An antibody Fv against a Bacillus DUF6973 domain

The starting design was an antibody Fv set against a helical surface of a DUF6973 domain-containing protein from Bacillus. Every structure and binding outcome described here was computed, and none was measured.

Target: MNMAKAYYPSSTHNGKGDAFRHSYWNALMCKSIGCSNAKIVADNHERYNPGPQKEHDMDYYNNQKGRDMYQWRVHNGWSVSPQAMADNLRQDIRNGLLKYISYQYDSNGSLWWTNQ

Starting design: VH: DVQLQESGPSLVKPSQTLSLTCSVTGDSITNGFWSWIRKFPGNRLEYMGFVVTEEFAVYNPSLKSRISITRDTSKNQYYLDLNSVTTEDTATYYCANVGGEYWGQGTLVTVSA VL: DIVLTQSPATLSVTPGNSVSLSCRASQSVSSYLHWYQQKSHESPRLLIKYASTLESGIPSRFSGSGSGTDFTLSINSVETEDFGMYFCQQSYKLPFTFGGGTKLEIK

Structure prediction before any mutation:
Amino acid sequence: MNMAKAYYPSSTHNGKGDAFRHSYWNALMCKSIGCSNAKIVADNHERYNPGPQKEHDMDYYNNQKGRDMYQWRVHNGWSVSPQAMADNLRQDIRNGLLKYISYQYDSNGSLWWTNQ
Amino acid sequence: DVQLQESGPSLVKPSQTLSLTCSVTGDSITNGFWSWIRKFPGNRLEYMGFVVTEEFAVYNPSLKSRISITRDTSKNQYYLDLNSVTTEDTATYYCANVGGEYWGQGTLVTVSA
Amino acid sequence: DIVLTQSPATLSVTPGNSVSLSCRASQSVSSYLHWYQQKSHESPRLLIKYASTLESGIPSRFSGSGSGTDFTLSINSVETEDFGMYFCQQSYKLPFTFGGGTKLEIK
Repeated sequence: MNMAKAYYPSSTHNGKGDAFRHSYWNALMCKSIGCSNAKIVADNHERYNPGPQKEHDMDYYNNQKGRDMYQWRVHNGWSVSPQAMADNLRQDIRNGLLKYISYQYDSNGSLWWTNQ
Repeated sequence: DVQLQESGPSLVKPSQTLSLTCSVTGDSITNGFWSWIRKFPGNRLEYMGFVVTEEFAVYNPSLKSRISITRDTSKNQYYLDLNSVTTEDTATYYCANVGGEYWGQGTLVTVSA
Repeated sequence: DIVLTQSPATLSVTPGNSVSLSCRASQSVSSYLHWYQQKSHESPRLLIKYASTLESGIPSRFSGSGSGTDFTLSINSVETEDFGMYFCQQSYKLPFTFGGGTKLEIK
């Protein structure tokens, strides 16, 4: 989503911007259709977009983290506005709670925590 | 104050493609998920599907090979294309966000020779 | 597909009286059941989401109850602006489906 580009303008494919984008749209989808359906939609999206297993592992993880954040906010009675959820995920990324792929030390890429 | 408005033809011939546009104002289309719903004569409503990204949408299986729902974030619009229409596709077509909080006014599309 | 059966098909009521509209699902939809009102020549309007949560801006005379397969929309002291069609919709399982509707009309 365009928020990811605004927040992470230097991020490459599979970078921290992608981590934000995947987790954020999963949180939005939980709000719109419930987290059970959001998981089905997100998993189908991964199946229809072939690619290396580490990219799928990253996406499944970050998708789940977006849904977890939504459910946590609901459990605690906190706002689930798009901005509140985006702010939460930006902090999660700063705190290393999501994953991305870095090509800095391995031309094939490796999984890293978002605070690395 | 999010607002949605459908536009497109009111009359389509059988076997042609029905193409509709939904214009969204008051929020970015990237902040939600956007659906097409139709109401047949006799008050039967059908959830046709919704767009998720530029590359991905979820469709009602009853329409699967005939339907395409896409979006254009630069225009803040999303679209319905329904191929190979028959008179059974005559309905009022609504755009709406998936949660159902915001709806367009609806547009009647008649499929007739 | 999950079939939602609304009853009665038509409900006649004198303004000021209270009514209940039924929606039954062919299999459990948990609490993922929503209610819409549609008046003549208007778009659907969300009234109740997730079985019992009143949408912002909807009068408190509307309420929803139920879970699983049996759901009820209640209107306490019906007003003249309440006449029209009422639809239930489930968001538990794709594809999402609507009920056949209940027409609320003046007695």

Heavy and light chain residues are marked H: and L: and numbered sequentially along each chain; target residues have no prefix.

The contact was largely hydrophobic. H:F33 lay against L28, M29 and S32, and H:V98 against S32 and I33. In CDR-H2, H:V52 covered W25 and M29, H:F56 met V41 and H45, and H:V58 also reached V41. L:F96 rested on I33, while the backbones of L:S91 and L:Y92 hydrogen-bonded to N37. Each mutant was built from and compared with the reference, the best design up to that point.

The first mutant combined H:F33I, L:Y92N and L:L94F, changing the ring over L28, M29 and S32, a backbone partner of N37, and a leucine that grazed N37 and V41. With these swaps, predicted binding weakened sharply. No reliable pose emerged. Isoleucine may have covered the helix less well than a flat ring, but the swaps could not be judged separately.

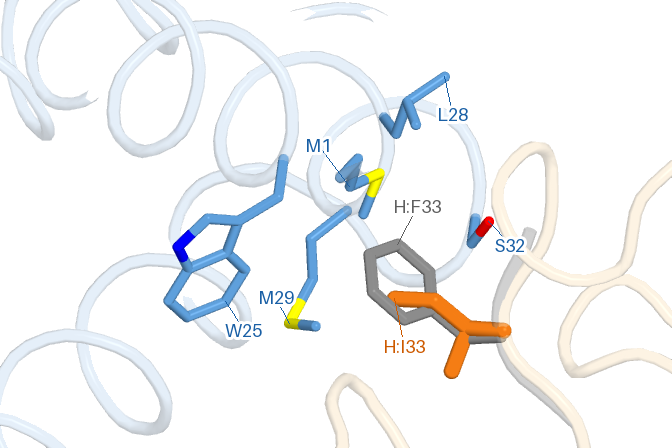
H:F33I overlaid on the earlier pose near L28, M29 and S32, with the old side chain gray, the new one orange and target residues blue. These views use one predicted model apiece and draw its polar contacts as dashes; the discussion ignores those that don't recur across predictions.

H:T30A shortened a CDR-H1 threonine that brushed M1, N2 and L28. As a result, predicted affinity was neither gained nor lost. Alanine still brushed M1 and L28, so the hydroxyl apparently contributed little.

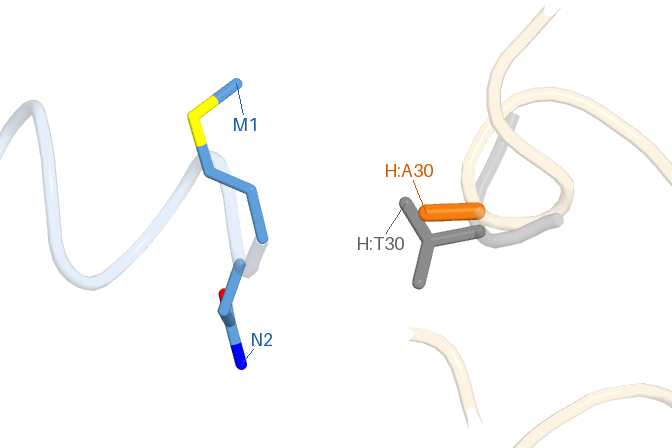
H:T30A beside M1 and N2.

H:F50A, H:V52M and L:Y50T came together. H:F50 had lightly touched M29 and I33, H:V52 had covered W25 and M29, and L:Y50 had skirted K31, S32 and G34. This mutant was predicted to bind far more loosely than the reference. Its placement was uncertain; removing two rings while lengthening the valine may have spoiled the fit around M29.

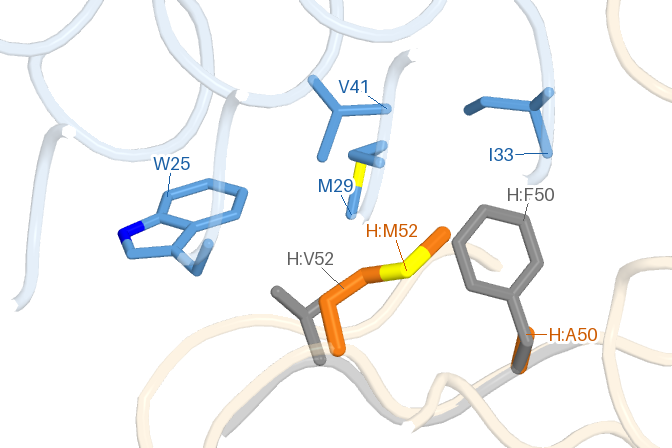
H:V52M and H:F50A overlaid on the earlier pose near W25, M29, I33 and V41.

H:G32D added a side chain to a CDR-H1 glycine that had no steady target contact. With this swap, predicted binding improved, and the mutant became the reference. The aspartate hydrogen-bonded to S32. A short carboxylate is a good acceptor for a serine hydroxyl, and this new polar contact probably explained the gain.

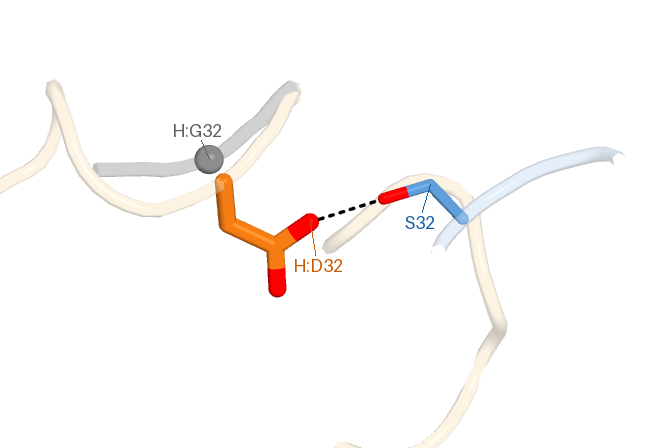
H:G32D beside target S32.

L:Y92K replaced a tyrosine that, in the new reference, only grazed N37. The swap brought no real gain or loss of predicted affinity and was set aside. Lysine grazed N37 too, suggesting that the ring had done little there.

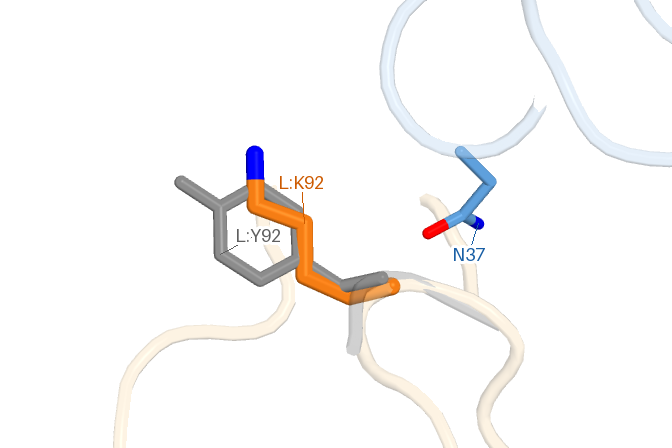
L:Y92K beside N37.

L:K93V altered the neighboring lysine, also in faint contact with N37. The mutant was expected to bind much like the reference, which stayed in place. Valine kept the faint contact, so neither length nor charge seemed important here.

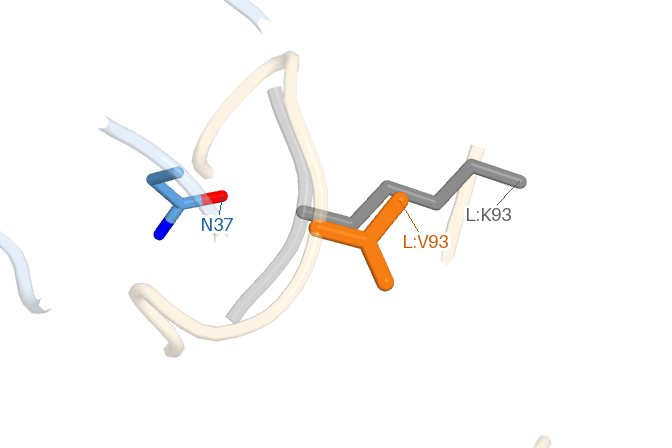
L:K93V beside N37.

H:F33Y, H:F50L and L:F96G changed three phenylalanines, which respectively covered L28, M29 and S32, brushed M29 and I33, and rested on I33. With these swaps, modelled binding fell steeply. The complex had no dependable pose. Glycine could have left I33 uncovered, and the tyrosine hydroxyl may have been awkward in a nonpolar contact, though neither effect was isolated.

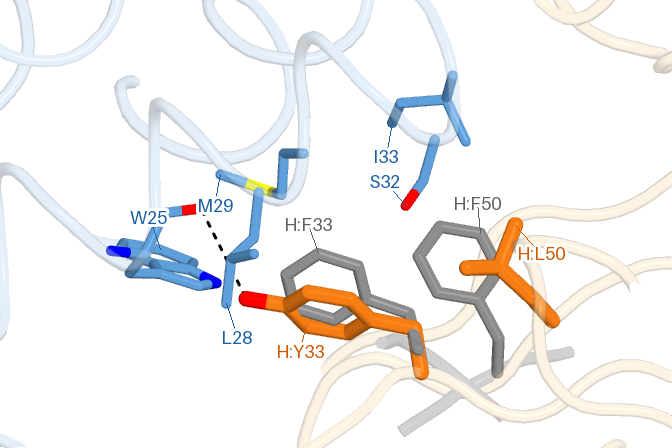
H:F33Y and H:F50L near W25, L28, M29, S32 and I33.

H:V52Y and H:F56L, joined by L:K93T, altered the valine on W25 and M29, the ring on V41 and H45, and the lysine near N37. As a result, much of the predicted affinity was lost. No convincing pose was found. Since L:K93 had tolerated valine, the heavy chain swaps were likelier causes, perhaps crowding W25 while leaving H45 less covered.

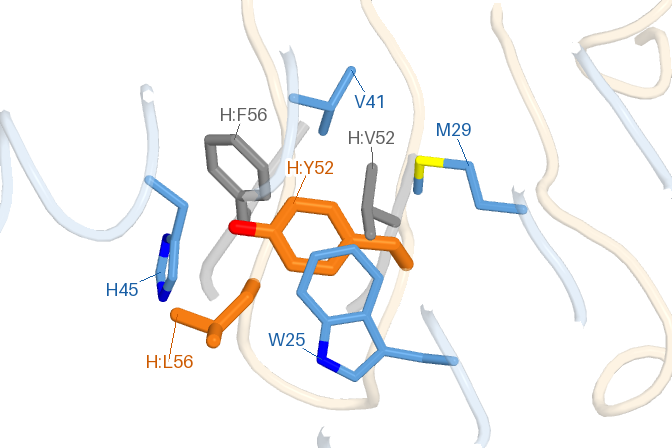
H:V52Y and H:F56L near W25, M29, V41 and H45.

The next mutant carried H:N31D, L:Y32F and L:Y92R. H:N31 had leaned on P82, L:Y32 had no steady partner, and L:Y92 grazed N37. It was predicted to bind about as tightly as the reference and was not kept. H:D31 retained P82 and hydrogen-bonded to Y24, L:F32 brushed I33 and G34, and the L:R92 backbone bonded to N37. However, H:V98 no longer packed against S32, so gains and losses may have cancelled.

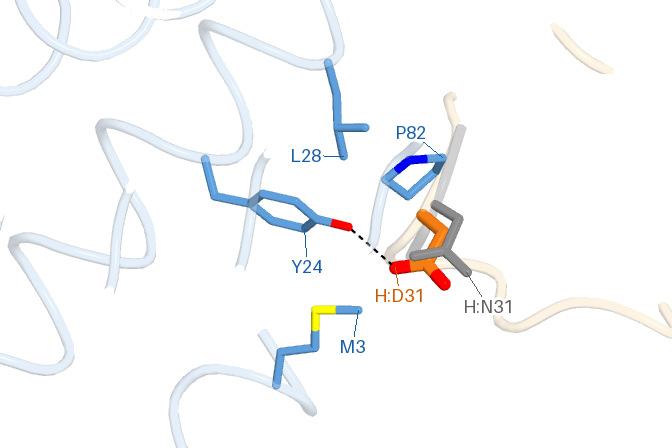
H:N31D near M3, Y24, L28 and P82.

H:F33G, H:G99L and L:L94F replaced the ring over L28, M29 and S32, a glycine just touching S32, and the leucine near N37 and V41. With this set, predicted binding became far weaker. The mutant could not be placed reliably. Deleting the ring plausibly left a hollow over M29, although either enlarged residue might also have clashed.

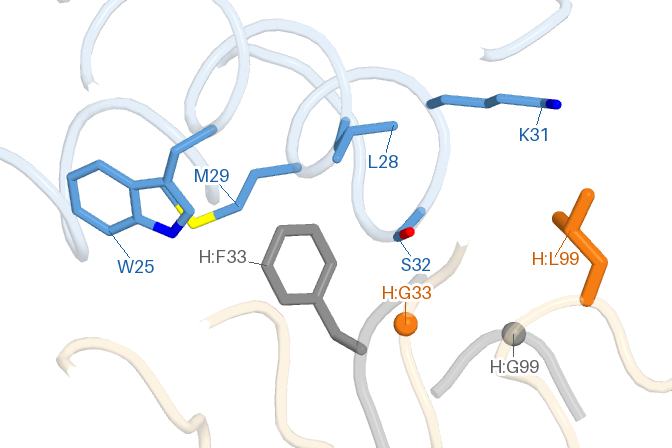
H:F33G and H:G99L near W25, L28, M29, K31 and S32.

H:G99T changed that same CDR-H3 glycine beside S32, this time alone. As a result, the design gained predicted affinity and became the reference, retaining H:G32D. Threonine packed against S32, while H:V98 gave up that contact. A small, partly polar side chain probably suited the serine and filled space that glycine had left open.

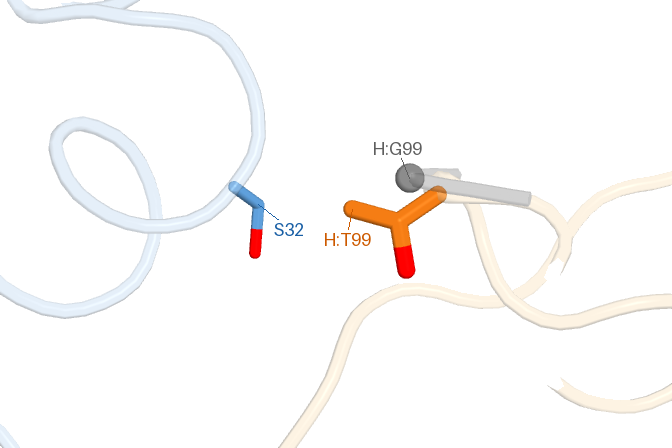
H:G99T beside S32.

H:V52A trimmed the valine over W25 and M29. The mutant was predicted to bind more loosely than the reference. Alanine still lay against W25 and gained a backbone hydrogen bond to it, while H:T53 settled on W25 and H:F56 reached N44. Yet position 52 no longer covered M29, and the new contacts apparently did not repay that hydrophobic loss.

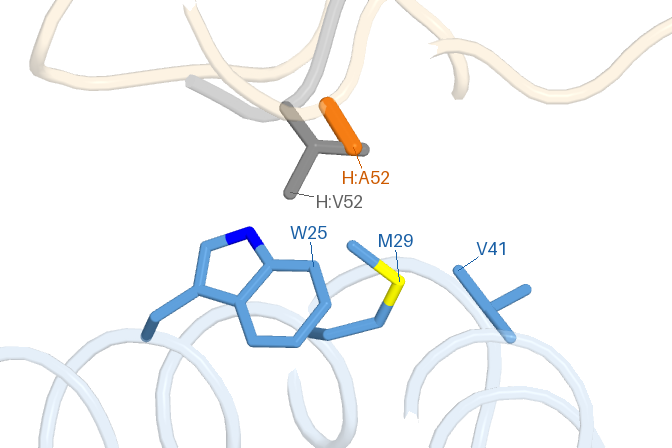
H:V52A near W25, M29 and V41.

H:T30K, H:V58P and L:Y50A followed. The threonine had brushed M1, N2, Y24 and L28, the valine had rested on V41, and the tyrosine had skirted K31 and S32. With these swaps, computed binding weakened greatly. No trustworthy pose remained to explain why, though proline could have distorted the strand that presented H:F56.

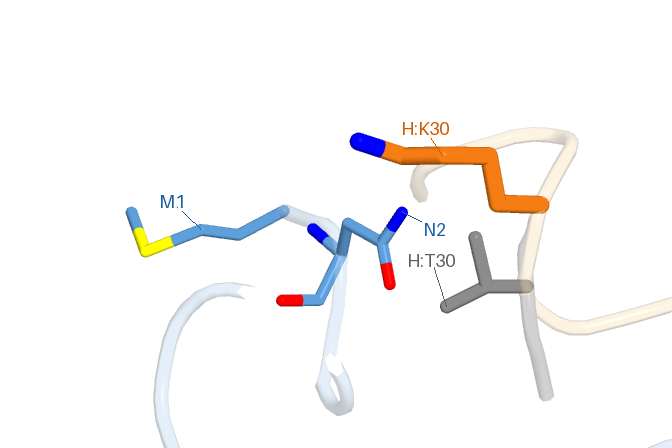
H:T30K beside M1 and N2.

H:F56V, H:V98S and L:L94P changed the ring on V41 and H45, the valine now on I33, and the leucine grazing N37 and V41. The result was a large loss of predicted affinity. The pose was again unresolved. Valine may have been too short to span V41 and H45, or proline may have reshaped CDR-L3.

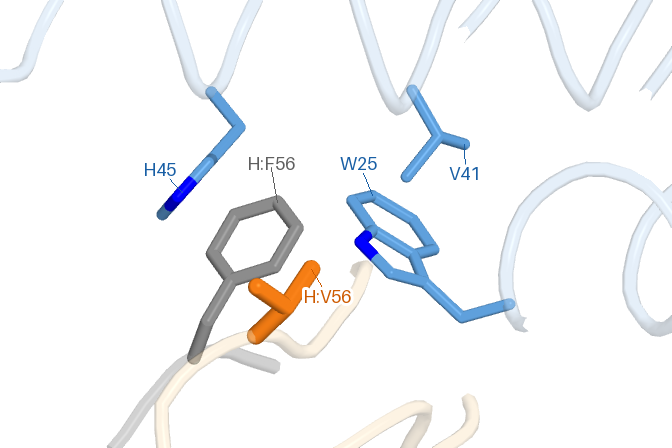
H:F56V near W25, V41 and H45.

H:V98A, L:S91L and L:Y92K altered the valine on I33 and both residues whose backbones bonded to N37 in this reference. The mutant was predicted to bind more tightly and became the reference. H:A98 only grazed S32, L:L91 only grazed N37, and L:K92 kept its backbone bond. H:F50 now packed against M29 and H:T53 against W25, while H:T99 lost its packing on S32. The Fv may have settled closer to W25 and M29. L:Y92K alone had been neutral earlier, but no single swap could be credited.

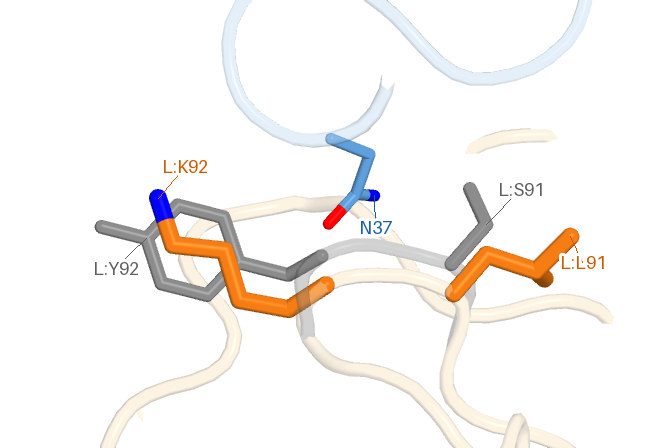
L:S91L and L:Y92K beside N37.

That mutant was the best design overall, carrying H:G32D, H:V98A, H:G99T, L:S91L and L:Y92K. Its predicted binding was far better than that of the starting design, although the modelled interface was only moderately confident.

Final design: VH: DVQLQESGPSLVKPSQTLSLTCSVTGDSITNDFWSWIRKFPGNRLEYMGFVVTEEFAVYNPSLKSRISITRDTSKNQYYLDLNSVTTEDTATYYCANATGEYWGQGTLVTVSA VL: DIVLTQSPATLSVTPGNSVSLSCRASQSVSSYLHWYQQKSHESPRLLIKYASTLESGIPSRFSGSGSGTDFTLSINSVETEDFGMYFCQQLKKLPFTFGGGTKLEIK

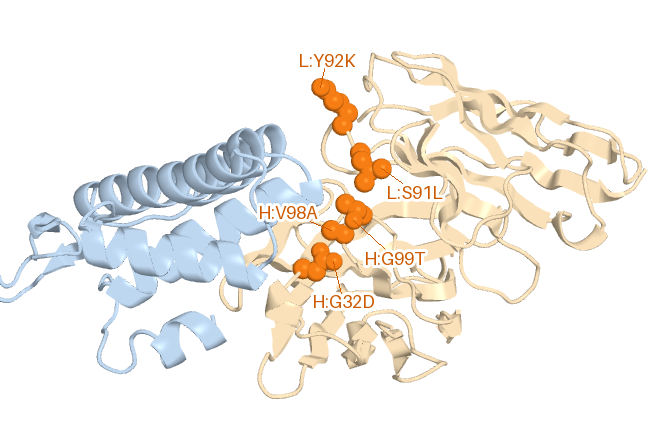
The whole final complex, with the target pale blue, the binder pale orange and side chains that differ from the start as orange spheres.

Overall, the predictions favored nonpolar cover for the target's helices: H:F33 on L28, M29 and S32, H:F50 on M29, H:V52 on W25 and M29, H:F56 on W25, V41 and H45, H:V58 on V41, and L:F96 on I33. H:T53 on W25 and H:N31 on P82 added packing. Near S32 they favored small polar side chains, aspartate at H:32 and threonine at H:99, although those residues' contacts with S32 were not evident in the final model. N37 was held through the backbone at L:92, where tyrosine and lysine both served.

The predictions argued against shrinking H:V52, and gave no advantage to an isolated swap at H:30 or L:93. They also disfavored every combination that replaced an interface phenylalanine or introduced proline, though these were never tested singly.